# Side-chain swaps in a minibinder against an *Opisthorchis felineus* DB domain protein

The target was the domain of unknown function DB domain-containing protein from *Opisthorchis felineus*.

Target sequence: MSRFIILVTAVLLNEAVSQNIFDYRACMRGCQIRDSYLCLVICSVDEKQRCATRYSQNLRAKLRCLNAAYDDCVAWPTNYADFFTMCNTVFIDGGKLR

Starting binder sequence: KKEKKKRLEEMLAILQELLKAITNDDNGKDYYEVLEASSDNVPGAEALAIALRAKRKNVQGESDEKEQHKEFIEFIKEMIAYLERQIKALD

In silico complex, binder last:
């Protein structure tokens, strides 16, 4: 019983990693060289959409995905004064994180 | 990817029309509302609407309305230049 549960868990974790082709943090880091606000917005919208699509049937998992992305967004090192507003618009308003 | 390039081209076209309207006409504020209303239905428009709304709220802290307008126009031009470079890189 325990060995079967461990194997199933390992397979499920591996599938989850394989299904996460889009990497929000990697996308955001790529924008640093370009220093483009629109690049950062595109990454954030794409992550919001990934959360909504991947977990369309599981509200709790979707909210967890969106909250993790929001935390990364608002903590992102940037000189753009309007960046916090963008994070709120994408994940709270657009992702319905209320 | 073709889908990514198409999205960038649509975003570029929207920004070019917005810049033309704002530069030549005082009705530019109505374009923000139209863009926000259509963002769910037009590929690429959502990212633009979010960026423009965030920038508009940020410039509203300026005391000079003419300076607010100038900063907003420059922001649109920066986004256009970015999109043009990305589209060219995909050719």
């Amino acid at each position: 019983m325990s060995r079967f549960i461990i194997l199933v868990t390992a397979v499920l974790l591996n599938e989850a990693v394989s299904q996460n082709i889009f990497d929000y943090r990697a996308c955001m880091r790529g924008c640093q060289i370009r220093d483009s606000y629109l690049c950062l917005v595109i990454c954030s919208v794409d992550e919001k959409q990934r959360c909504a699509t991947r977990y369309s049937q599981n509200l709790r998992a979707k909210l967890r995905c969106l909250n993790a992305a929001y935390d990364d967004c608002v903590a992102w090192p940037t000189n753009y004064a309007d960046f916090f507003t963008m994070c709120n618009t994408v994940f709270i308003d657009g992702g319905k994180l209320r | 990817k073709k889908e990514k390039k198409k999205r960038l081209e649509e975003m570029l076209a929207i920004l070019q029309e917005l810049l033309k309207a704002i530069t030549n006409d005082d009705n530019g504020k109505d374009y923000y509302e139209v863009l926000e209303a259509s963002s769910d239905n037009v590929p690429g428009a959502e990212a633009l609407a979010i960026a423009l709304r965030a920038k508009r709220k940020n410039v509203q802290g300026e005391s000079d309305e003419k300076e607010q307008h100038k900063e907003f126009i420059e922001f649109i031009k920066e986004m256009i230049a970015y999109l043009e470079r990305q589209i060219k890189a995909l050719d």

All structures and effects on binding described here were inferred by computation, and none was measured.

## A47P and Q86E

In the starting binder, the initial reference, Ala47 in helix 3 touched target Ile42, and Gln86 in helix 4 grazed target Arg34. Swapping them for proline and glutamate was predicted to boost binding, and this design became the reference. In a shifted pose, Pro47 reached target Val45 as well as Ile42, while Glu86 formed a salt bridge with Arg34. Either the wider nonpolar contact or the charge pairing could have accounted for the gain.

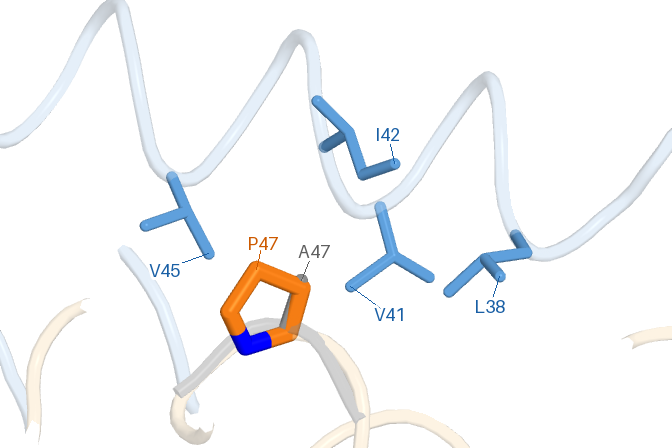
A47P near target Leu38, Val41, Ile42 and Val45, with the old binder overlaid on the new pose (old side chain gray, new one orange, target residues blue). In every panel, a dashed line is a polar contact in that particular model; some don't hold up in repeat predictions, and the text doesn't count them.

## E46A, R53K and E86Q

Binder Glu46 lay against target Val45 and paired with Lys48, Arg53 brushed target Thr89, and Glu86 paired with target Arg34. The three swaps together were expected to hurt. The pose moved, Ala46 and Lys53 made no lasting contact, and Gln86 only skimmed Arg34. Losing both salt bridges was the likeliest cause.

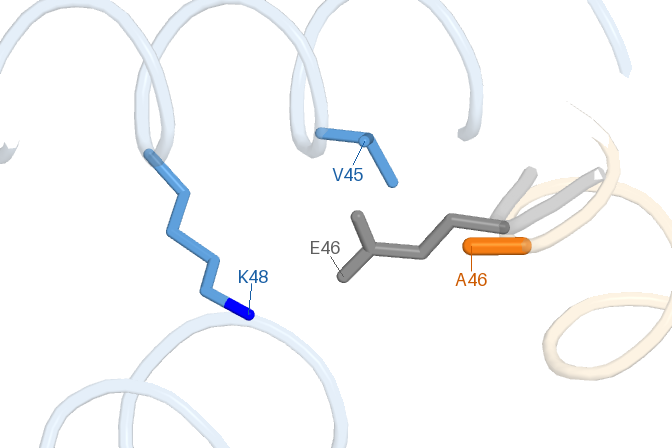
E46A beside target Val45 and Lys48.

## E46N, P47V and F75Y

This design changed binder Glu46, the partner of target Lys48, along with Pro47, which touched target Ile42 and Val45, and Phe75, which touched target Tyr37. It was expected to be a weaker binder. Val47 and Tyr75 kept their predecessors' partners in an altered pose, while Asn46 hydrogen-bonded to the backbone of target Gly95. That bond and several new nonpolar contacts may not have made up for the missing salt bridge.

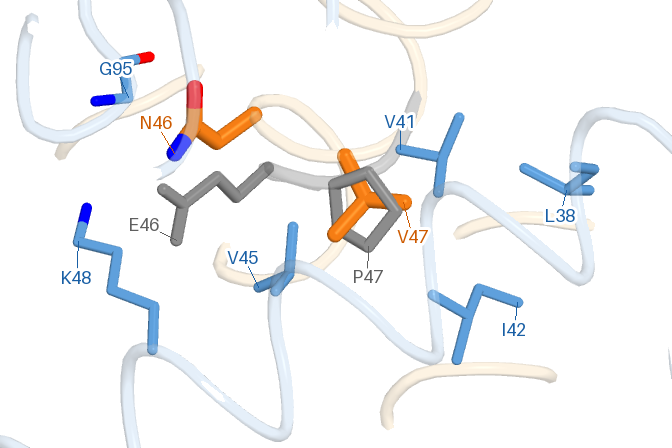
P47V and E46N among target Ile42, Val45, Lys48 and Gly95.

## E46L

Binder Glu46, in contact with target Val45 and Lys48, was swapped for leucine alone. The change was computed to be unfavorable. Leu46 still rested on Val45 but could not pair with Lys48, suggesting that nonpolar contact was not enough here.

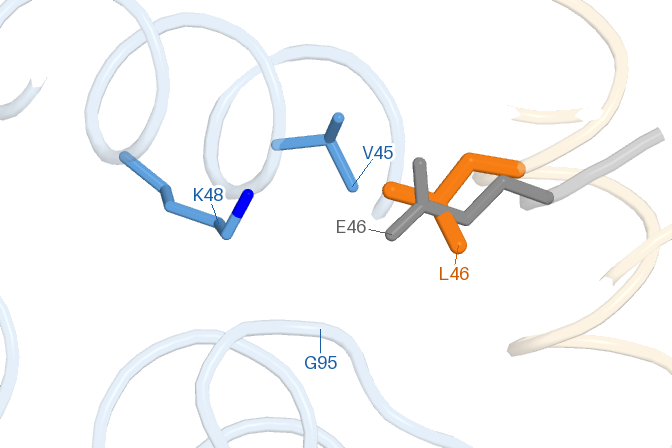
E46L near target Val45, Lys48 and Gly95.

## A54V

Ala54, in the binder's helix 3, touched only target Asp82. Valine was predicted to be helpful and was carried into the reference. With the pose adjusted, Val54 reached target Thr85 and Met86 as well as Asp82. Its two extra methyl groups probably filled space that alanine had left open.

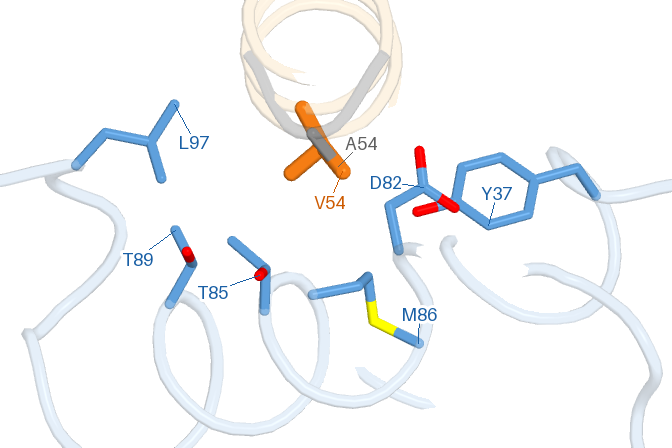
A54V facing target Asp82, Thr85 and Met86.

## L83F

Leu83, in the binder's helix 4, sat against target Leu38. Phenylalanine was predicted to diminish binding sharply. The ring touched both Leu38 and Ile42, but the binder shifted, picked up contacts near the target's N-terminus, and lost those from its Leu48, Ala51 and Tyr82 to target Leu38, Tyr37 and Arg34, respectively. The ring appeared too bulky to preserve the surrounding fit.

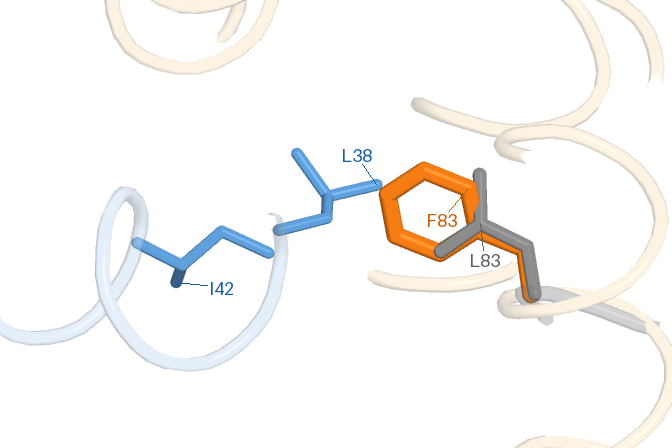
L83F against target Leu38 and Ile42, with the old binder overlaid on the new pose.

## I50S

Binder Ile50 covered a largely nonpolar patch formed by target Val41, Thr89, Val90 and Gly95. With serine there, the design was expected to be a weaker binder. The pose changed, and Ser50 made only glancing contact with Val41, Val45, Thr89 and Val90. A small polar side chain probably left the patch poorly covered.

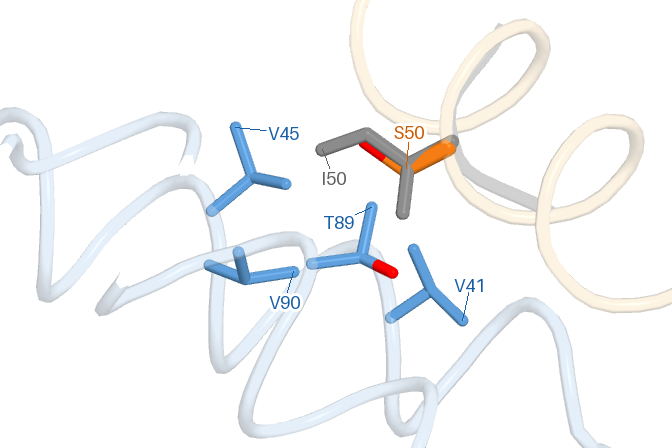
I50S near target Val41, Val45, Thr89 and Val90, with the old binder overlaid on the new pose.

## R7Q, E46I and I50F

Binder Arg7 and Glu46 formed salt bridges with target Asp46 and Lys48, respectively, and Ile50 occupied the patch around target Val41. Replacing all three was computed to be highly unfavorable. Both bridges disappeared, although binder Lys4 took over the pairing with Asp46. Phe50 left Val41 and extended to target Val45 and Leu97. The lost charges, the larger ring or both may have been responsible.

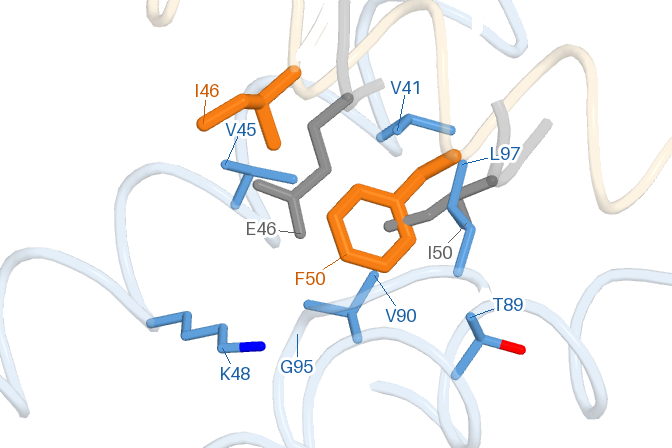
I50F and E46I among target Val41, Val45, Lys48, Thr89, Val90 and Leu97.

## E46R

This swap reversed the charge of binder Glu46, which touched target Val45 and paired with Lys48. It was predicted to be harmful. Arg46 kept the Val45 contact but placed a positive charge close to Lys48. As with leucine, the salt bridge was gone, this time with repulsion likely in its place.

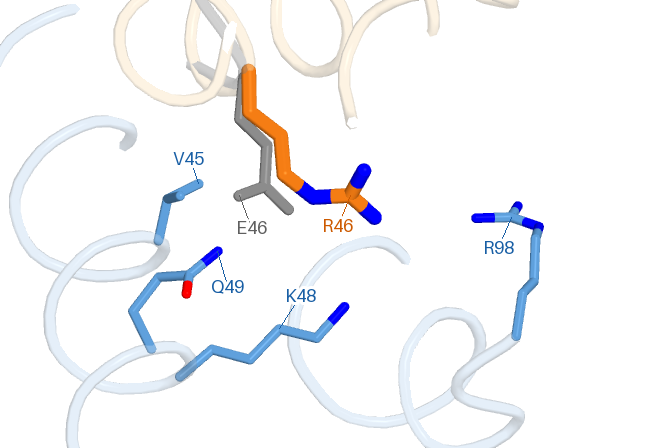
E46R near target Val45 and Lys48, with the old binder overlaid on the new pose.

## P47L

Binder Pro47, which nestled against target Ile42 and Val45, became leucine. The swap was expected to hurt considerably. Leu47 added a contact with target Val41, but neighboring binder Glu46 lost its contact with Val45. The site may favor a compact residue or proline's backbone constraint, though the contacts did not explain the size of the drop.

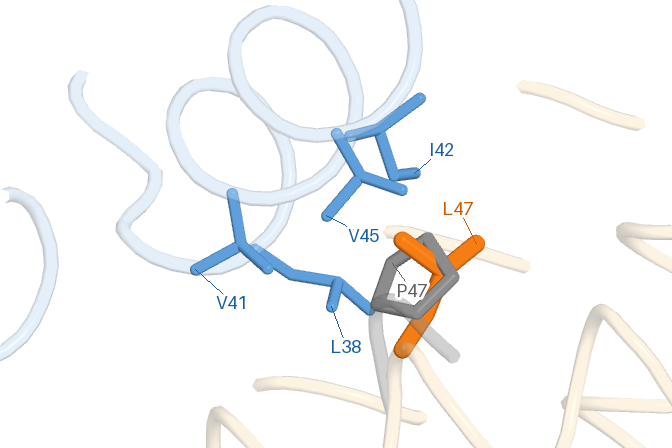
P47L against target Val41, Ile42 and Val45.

## M79S

Met79, in the binder's helix 4, touched target Leu38. Serine was predicted to boost binding, and the design became the reference. Ser79 still contacted Leu38, while binder Ala51 gained target Val41 and binder Lys55 gained target Tyr37 and Asp82. Removing the long side chain may have let helix 3 settle more closely against the target.

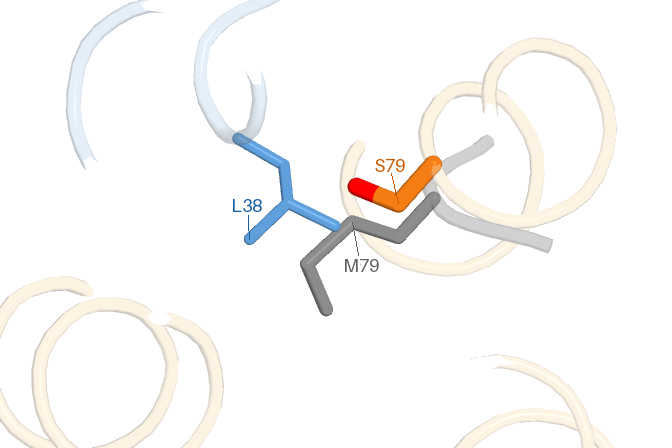
M79S next to target Leu38.

## T23E and N58H

Binder Thr23, in helix 1, had no consistent target contact, and Asn58, in helix 3, touched target Asp82. The pair of swaps was predicted to be harmless but no help, and was not kept. Glu23 stayed clear of the target and His58 retained Asp82. A new hydrogen bond from binder Arg85 to the backbone of target Arg34 brought no evident benefit.

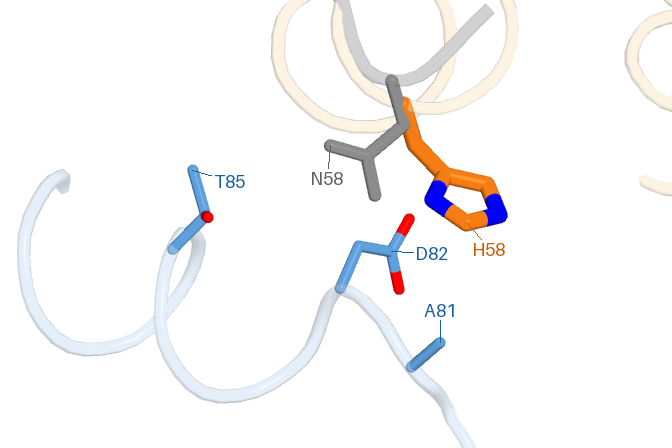
N58H near target Ala81, Asp82 and Thr85.

## K1N, T23E and A89E

None of binder Lys1, Thr23 and Ala89 made steady contact with the target. The design carrying all three swaps was expected to be a stronger binder and became the reference. Asn1 and Glu23 remained off the interface, while Glu89 in helix 4 joined Glu86 in pairing with target Arg34. The new salt bridge was a plausible explanation, but A89E was never tested alone.

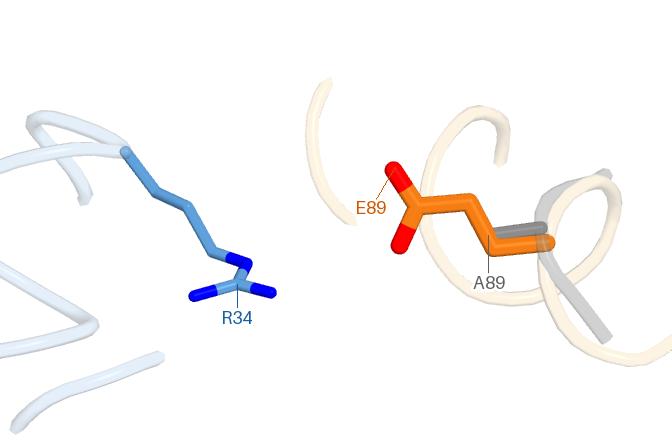
A89E beside target Arg34.

## N58H, F72M and F75V

Binder Asn58 touched target Asp82, Phe75 touched target Tyr37, and Phe72 had no regular partner on the target. Swapping all three was computed to be roughly neutral, so the reference stood. In a shifted pose, His58 kept Asp82, and neither Met72 nor Val75 engaged the target. Binder Tyr82 gained target Leu38, perhaps offsetting the loss of the contacts at Tyr37 and between binder Pro47 and target Val41.

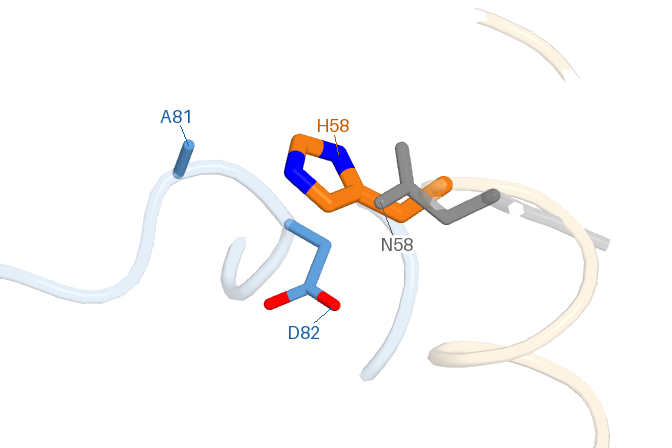
N58H near target Ala81 and Asp82, with the old binder overlaid on the new pose.

## E46D, L48F and K55R

In the binder's helix 3, Glu46 paired with target Lys48, Leu48 touched target Leu38, and Lys55 lay against target Tyr37 while forming a salt bridge with Asp82. These swaps were predicted to diminish binding greatly. The complex could not be modelled reliably, so no new contacts could be assigned. Each swap preserved charge or nonpolar character, suggesting that length or shape mattered at one or more of the sites.

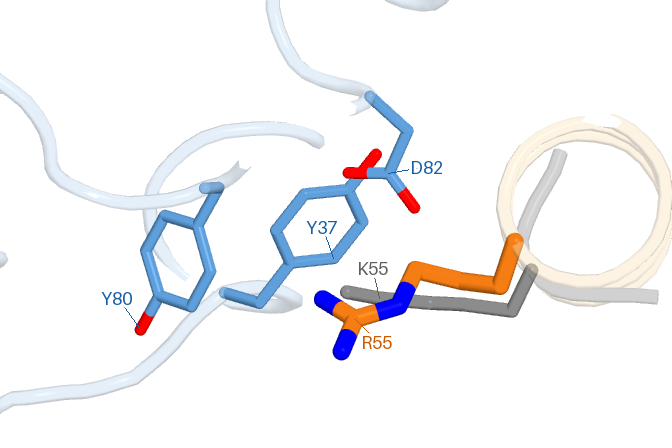
K55R near target Tyr37, Tyr80 and Asp82, with the variant overlaid on the earlier design's pose.

## N58H

Binder Asn58, adjoining target Asp82, was now swapped for histidine by itself. Binding was predicted to stay about the same, and asparagine was retained. His58 made the same contact, so either polar side chain appeared to suit the site.

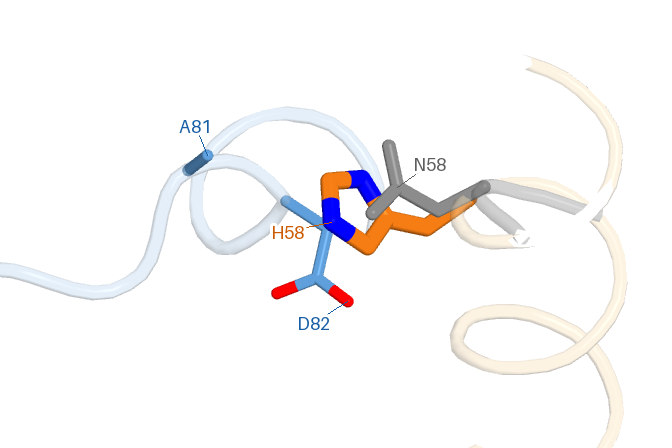
N58H beside target Ala81 and Asp82.

## R53H, F75H and E78Q

Binder Arg53, Phe75 and Glu78 touched target Leu97, Tyr37 and Ser36, respectively. This combination was expected to hurt. His53 kept Leu97 and hydrogen-bonded to the backbone of target Arg98, but His75 only grazed Tyr37 and Gln78 let go of Ser36. The pose also moved, and binder Lys55 lost its close fit against target Tyr37 and Asp82. The losses around Tyr37 probably outweighed the new bond.

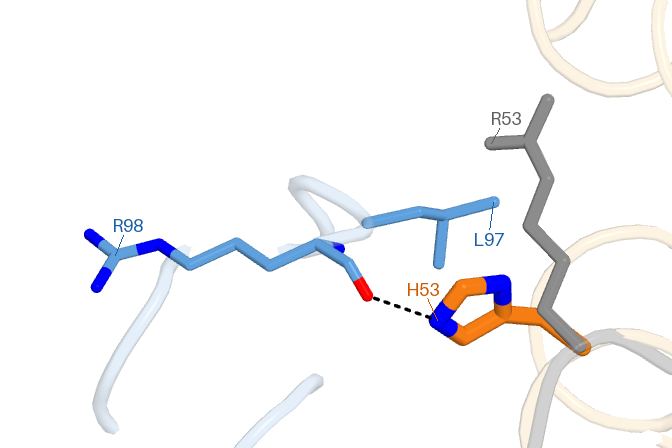
R53H alongside target Leu97 and Arg98.

## K4R

Lys4, in the binder's helix 1, had no lasting target contact in the reference. Arginine was computed to make little difference and was not adopted. It preserved the charge and likewise stayed off the target. Binder Leu48 lost its contact with target Leu38 at no apparent cost.

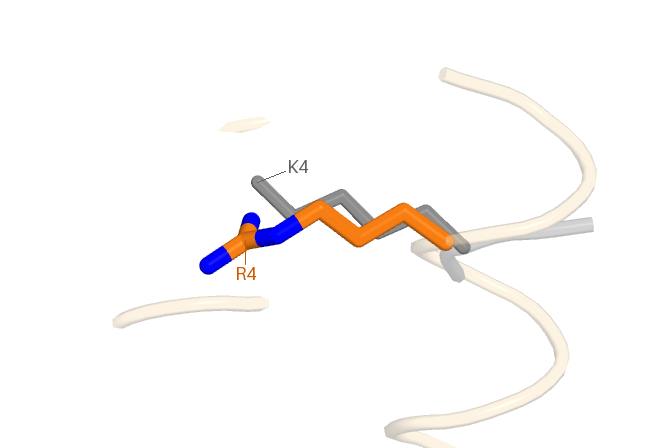
K4R, with no target residue close enough to be drawn.

## R53K and F75V

Binder Arg53 rested on target Leu97, and Phe75 on target Tyr37. The double swap was predicted to be very harmful. Lys53 kept Leu97 and added a hydrogen bond to its backbone, whereas Val75 lost Tyr37. Because F75V had been tolerated in another combination, suspicion fell on R53K or on this particular pairing, but the contacts did not explain so large a drop.

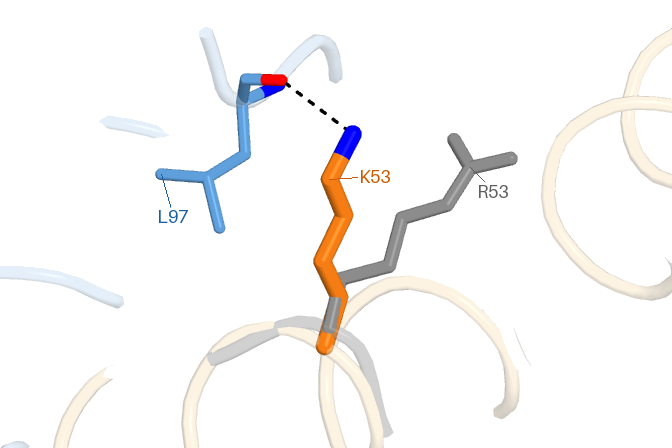
R53K beside target Leu97.

## The final design

The best design carried K1N, T23E, A47P, A54V, M79S, Q86E and A89E. It was expected to be a much stronger binder than the starting design, and its interface was modelled with confidence.

Final binder sequence: NKEKKKRLEEMLAILQELLKAIENDDNGKDYYEVLEASSDNVPGAEPLAIALRVKRKNVQGESDEKEQHKEFIEFIKESIAYLEREIKELD

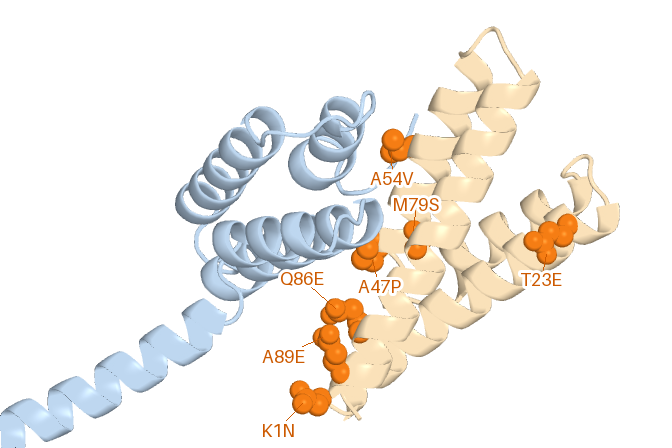
The final complex, with the target in pale blue, the binder in pale orange and side chains that differ from the start as orange spheres.

## What the predictions favored for this target

Binder helices 3 and 4 carried most of the interface, and the predictions favored closely sized side chains over the target's nonpolar surface. These were Pro47 against target Val41, Ile42 and Val45, Ile50 over Val41, Thr89 and Val90, Val54 reaching Thr85 and Met86, and Leu83 with a small Ser79 at Leu38. Leucine at binder position 47, serine at 50 and phenylalanine at 83 were each computed to be unfavorable on their own.

Around this core, the predictions favored complementary charges. The evidence was clearest for binder Glu46 opposite target Lys48, since every design that replaced it fared worse. Binder Glu86 and Glu89 paired with target Arg34, Lys55 with Asp82 and Arg7 with Asp46, although none of these binder residues was tested singly.

Binder Arg53, on target Leu97, also seemed worth keeping, though it was only changed alongside other residues. Positions 4 and 58 tolerated the substitutions tried. The main things to avoid were a neutral or positive residue facing target Lys48, too little cover over Val41, and extra bulk near Leu38 and Ile42, even where that bulk added contacts.